Biochemist: The target is pyridoxamine 5'-phosphate oxidase from Chloroflexota, possibly just one domain of it, and the binder is a nanobody.

Target: MWSSARLTEYIQRRLLQEKIIWVATVRPNGAPHLTPVWFVWHADRLYICISPTSRKARNLASNPRVALSLEDGRNVVIVEGVAEPANSEERASVAALFLDKYDWDILTDTTYTLLLRIVPEKFMAWGDEAQAEQNKKEVDKR

Starting nanobody: EVQLVESGGGLVQAGGSLRLSCVASGITISGDTMAWYRQPPGNERDWVATINDEGTSYADSVKGRFTVSRDNAKNTLYLQMNSLEPEDTATYYCWDWLHPIWGQGTLVTVSS

Where is the site?

Structural biologist: It spans a target helix from R55 to S62, strand residues including P85, L114 and L116, and nearby loops. Numbering is sequential along each chain, without an antibody scheme. The structures and binding outcomes are all computational estimates, and none has been measured.

Biochemist: Each round compares one nanobody replacement with the reference, the best design so far. What does D53G do?

Structural biologist: D53, in CDR2, forms a salt bridge with target R58. The replacement is predicted to be harmful. Glycine makes no steady contact, and binder E54 loses its bridge to target R55, so lost charge pairing is the likely cost.

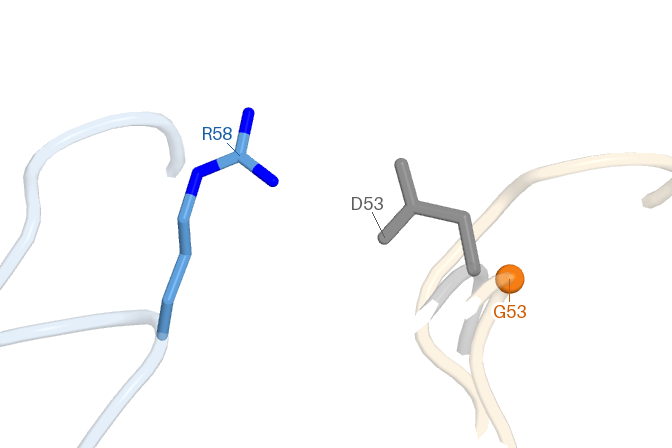
D53G near target R58, with the old side chain gray, the new residue orange and the target blue. The close-ups each come from a single predicted structure, whose polar contacts are dashed; only those that persist from model to model count as bonds in the text.

Biochemist: What about T50L?

Structural biologist: T50, also in CDR2, rests against target A61 and hydrogen-bonds to its backbone. Leucine is predicted to be very harmful. It only grazes A61, and binder W47 loses its contacts with target A61, S62 and P64. A larger side chain without the hydroxyl probably unsettles this patch.

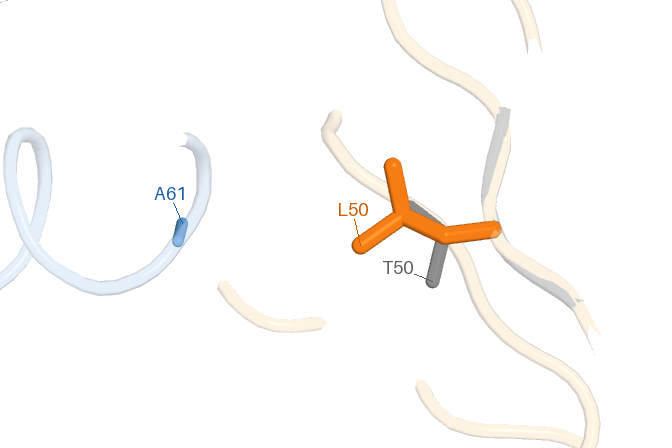
T50L near target A61, with the old binder laid onto the new pose.

Biochemist: How does D53N fare?

Structural biologist: This also replaces the aspartate paired with target R58, and it is predicted to be harmful. Asparagine finds no lasting partner, and binder E54 again loses target R55. Similar shape apparently cannot substitute for charge.

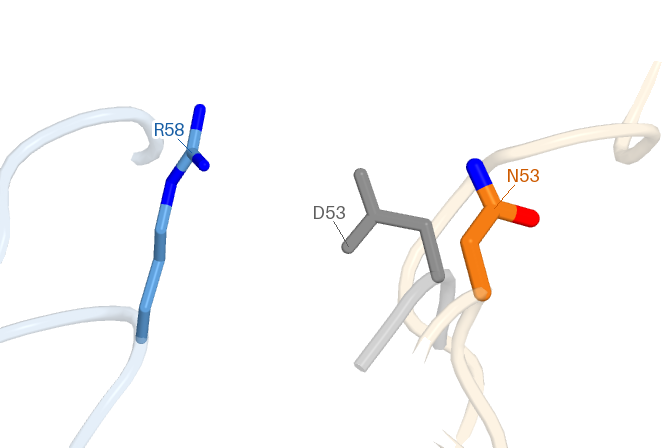
D53N beside target R58.

Biochemist: And T50Y?

Structural biologist: Exchanging the threonine bonded to target A61 for tyrosine is predicted to be severely harmful. No reliable binding arrangement emerges, so there are no contacts to interpret, though the ring may simply be too large.

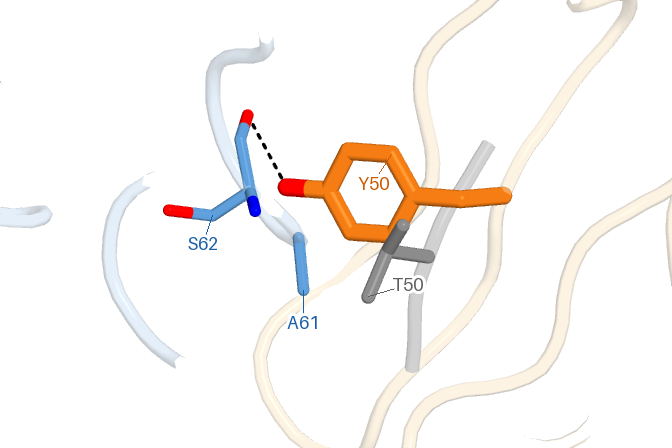
T50Y with target A61 and S62.

Biochemist: What happens with D53Q?

Structural biologist: In place of the aspartate that bridges to target R58, glutamine is predicted to be harmful. It holds no steady contact, and binder E54's bridge to target R55 disappears. Extra reach seems no remedy for a missing charge.

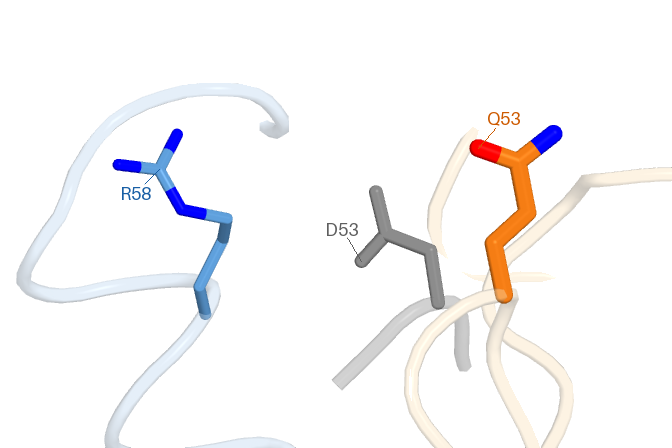
D53Q beside target R58.

Biochemist: How about N52Y?

Structural biologist: N52, in CDR2, only brushes target R58 and S62. Tyrosine is predicted to be very harmful. It settles against S62, but three links vanish: binder W47 to the target A61 backbone, binder D53 to target R58, and binder E54 to target R55. Its bulk probably displaces its neighbours.

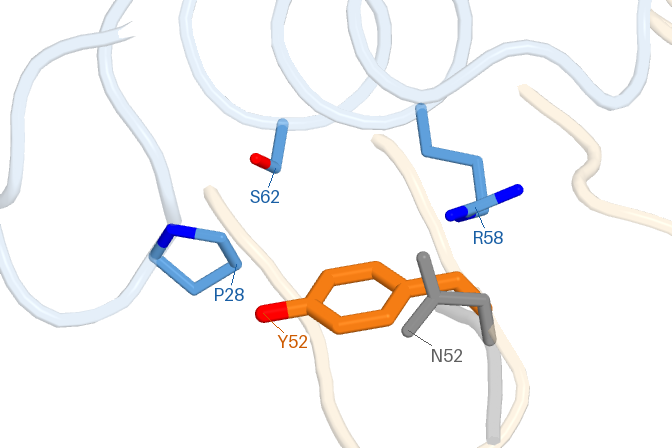
N52Y with target P28, R58 and S62.

Biochemist: What does E54D do?

Structural biologist: E54 forms salt bridges with target R55 and R58 and lies against R58. Shortening it is predicted to be harmful. Aspartate merely skims target P28, while binder D53 loses its bridge and binder W47 its hydrogen bond. The charge is unchanged, which suggests that reach matters.

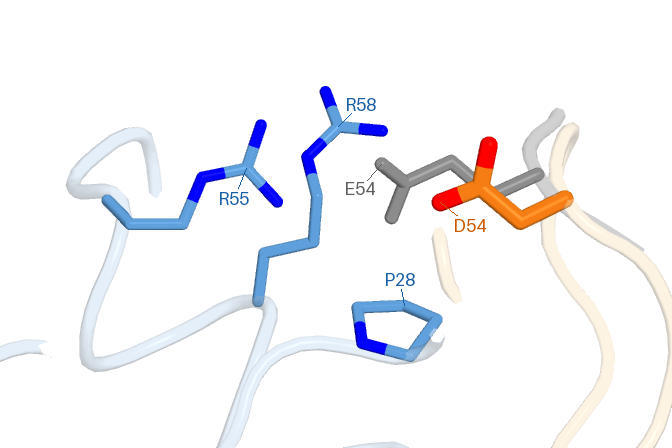
E54D with target P28, R55 and R58.

Biochemist: And D53S?

Structural biologist: D53's partner is target R58, and serine here is predicted to be harmful. It makes no stable contact. This time binder E54 keeps its bridges, which suggests that D53's own salt bridge is valuable in itself.

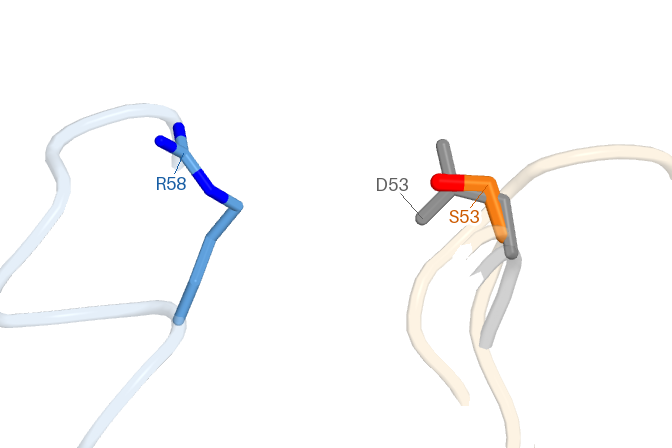
D53S beside target R58.

Biochemist: What about T33V, in CDR1?

Structural biologist: T33 lightly touches target R58 and A61. This replacement is predicted to be harmful. Valine still grazes A61, but binder D53 loses target R58 and binder E54 loses target R55. Since valine is about threonine's size, the hydroxyl may help position CDR2.

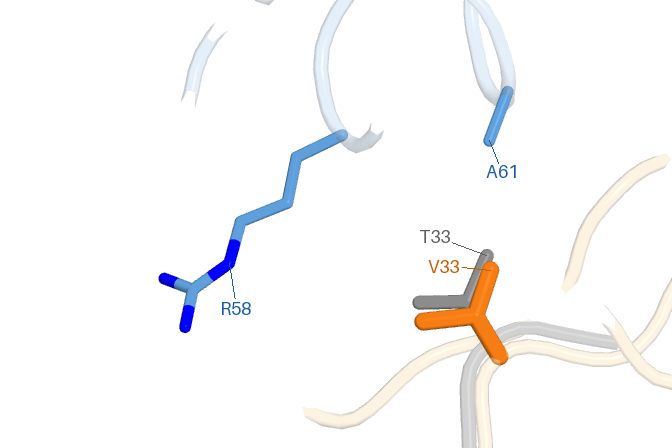
T33V with target R58 and A61.

Biochemist: How does P100A fare, in CDR3?

Structural biologist: P100 has only glancing contact with target T113. Alanine is predicted to be helpful, and this design becomes the reference. It brushes target T113 and L114, and binder W102 gains a hydrogen bond to the target A86 backbone. That bond also appears with several harmful replacements, so the contacts don't explain the gain.

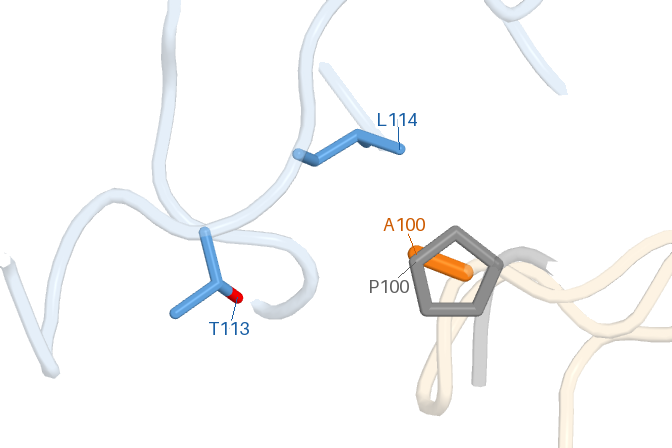
P100A with target T113 and L114.

Biochemist: With A100 in place, what does S57F do?

Structural biologist: S57, in CDR2, sits against target S62 and hydrogen-bonds to its backbone. Phenylalanine is predicted to be helpful and is carried forward. The hydrogen bond goes, but the ring lies against both S62 and target P28. Covering the nonpolar proline plausibly outweighs the lost bond.

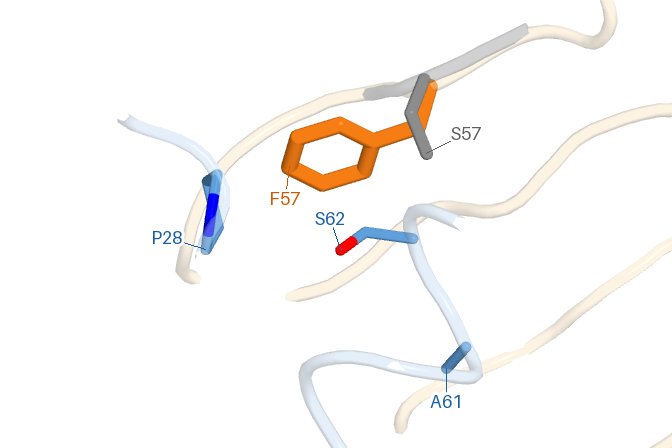
S57F with target P28, A61 and S62.

Biochemist: And E54D on this reference?

Structural biologist: Here E54 rests on target P28 and R58 and bridges to R55 and R58. Aspartate is again predicted to be harmful. It keeps only the R58 bridge, while binder D53 loses its own. The shorter acid may compete with its neighbour for one arginine.

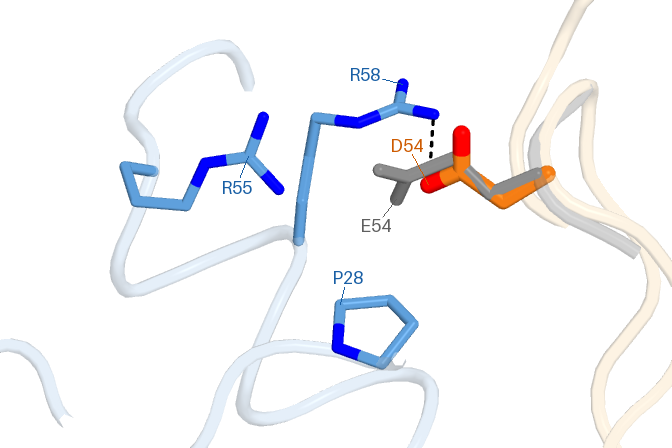
E54D with target P28, R55 and R58.

Biochemist: What happens with T50H?

Structural biologist: T50 still contacts target A61 and bonds to its backbone. Histidine is predicted to be highly harmful. As with tyrosine, the nanobody cannot be placed with confidence. All three replacements here are larger than threonine, which suggests that space is tight.

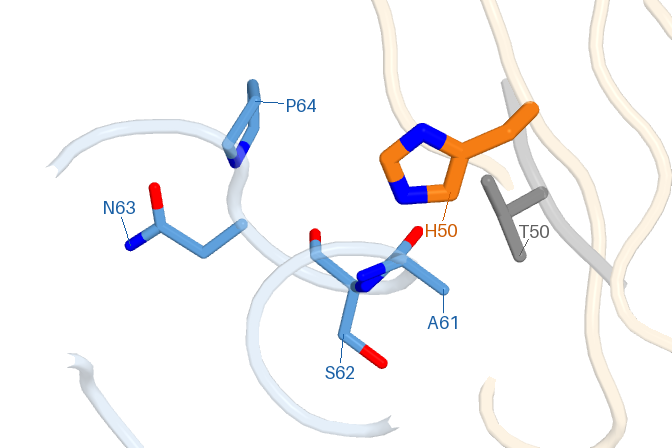
T50H with target A61, S62, N63 and P64.

Biochemist: How about W95F?

Structural biologist: W95, in CDR3, lies against target P85 and L114. The smaller ring is predicted to be helpful, and it joins the reference. F95 keeps both contacts, binder W97 adds target A57 and P85, and binder W102 adds target N87. Binder R45 loses its hydrogen bond to N87, and binder D60 a salt bridge to target R65. Less bulk may let the nearby tryptophans settle closer, outweighing those losses.

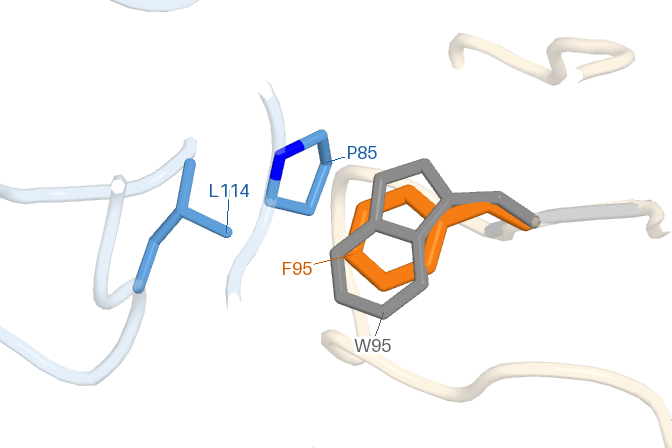
W95F with target P85 and L114.

Biochemist: What does L98D do?

Structural biologist: L98, in CDR3, leans on target P52. Aspartate is predicted to be harmless, leaving things about level, so the reference keeps leucine. D98 only skims target P52 and T53, while target N87 regains its bond with binder R45 and loses its packing with binder W102. These shifts may cancel, or the leucine may contribute little.

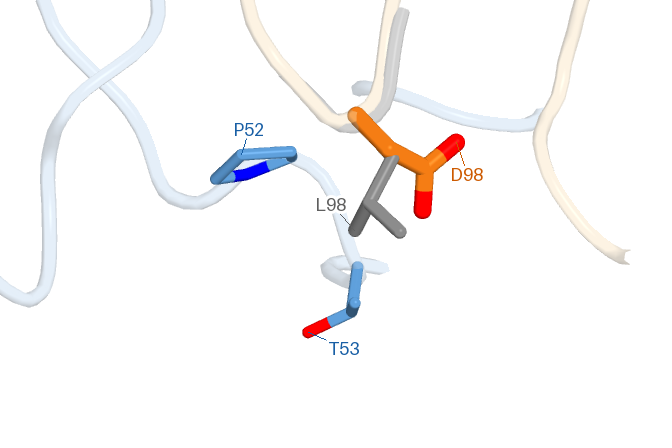
L98D with target P52 and T53.

Biochemist: And E54M?

Structural biologist: E54 pairs with target R55 and R58 and also touches P28. Methionine is predicted to be harmful. It makes no persistent contact, and binder L98 leaves target P52, although binder R45 gains a bridge to target E90. Taken with E54D, this suggests that the position needs both charge and length.

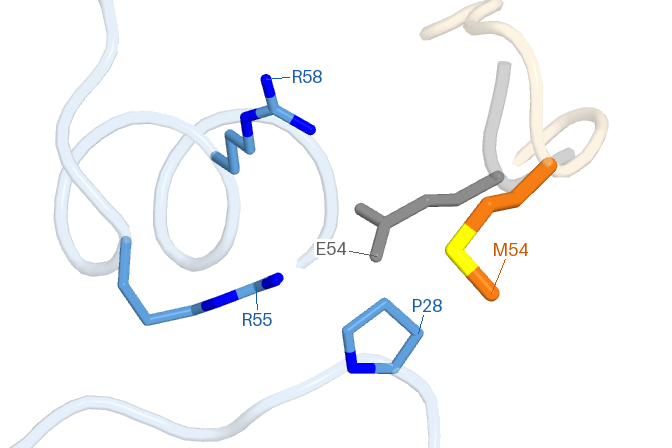
E54M with target P28, R55 and R58.

Biochemist: Which design comes out best overall?

Structural biologist: The one carrying S57F, W95F and P100A. It has a confidently modelled interface and is predicted to bind far better than the starting nanobody.

Its sequence: EVQLVESGGGLVQAGGSLRLSCVASGITISGDTMAWYRQPPGNERDWVATINDEGTFYADSVKGRFTVSRDNAKNTLYLQMNSLEPEDTATYYCFDWLHAIWGQGTLVTVSS

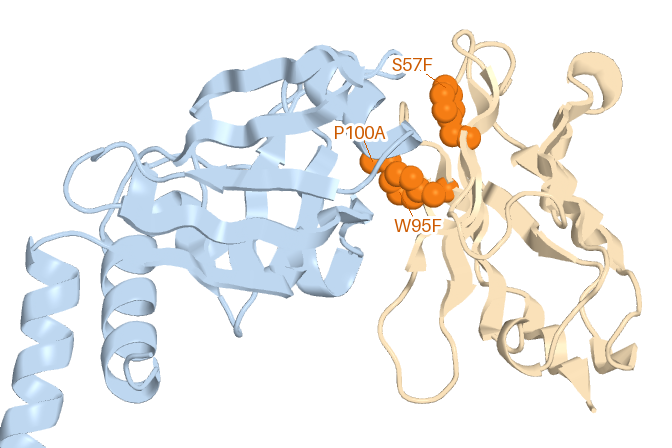
The whole final complex, with the target pale blue, the binder pale orange and the side chains changed by S57F, W95F and P100A as orange spheres.

Biochemist: So what does this target want from a binder?

Structural biologist: The predictions favor two acids facing target R55 and R58: aspartate at binder position 53 and the longer glutamate at 54. They favor a small hydrogen-bonding threonine at binder 50, which joins binder W47 in holding the target A61 backbone, and phenylalanine at binder 57 against target P28 and S62.

Binder aromatics Y37, F95, W97 and W102 gather around target P85, with W97 spanning the helix and target L114 and L116. Phenylalanine is preferred to tryptophan at binder 95 and alanine to proline at 100, while 98 tolerates leucine or aspartate.

On the binder, the predictions argue most strongly against bulk at 50 or 52, and also against neutralizing 53 or 54, shortening 54, or removing the hydroxyl at 33.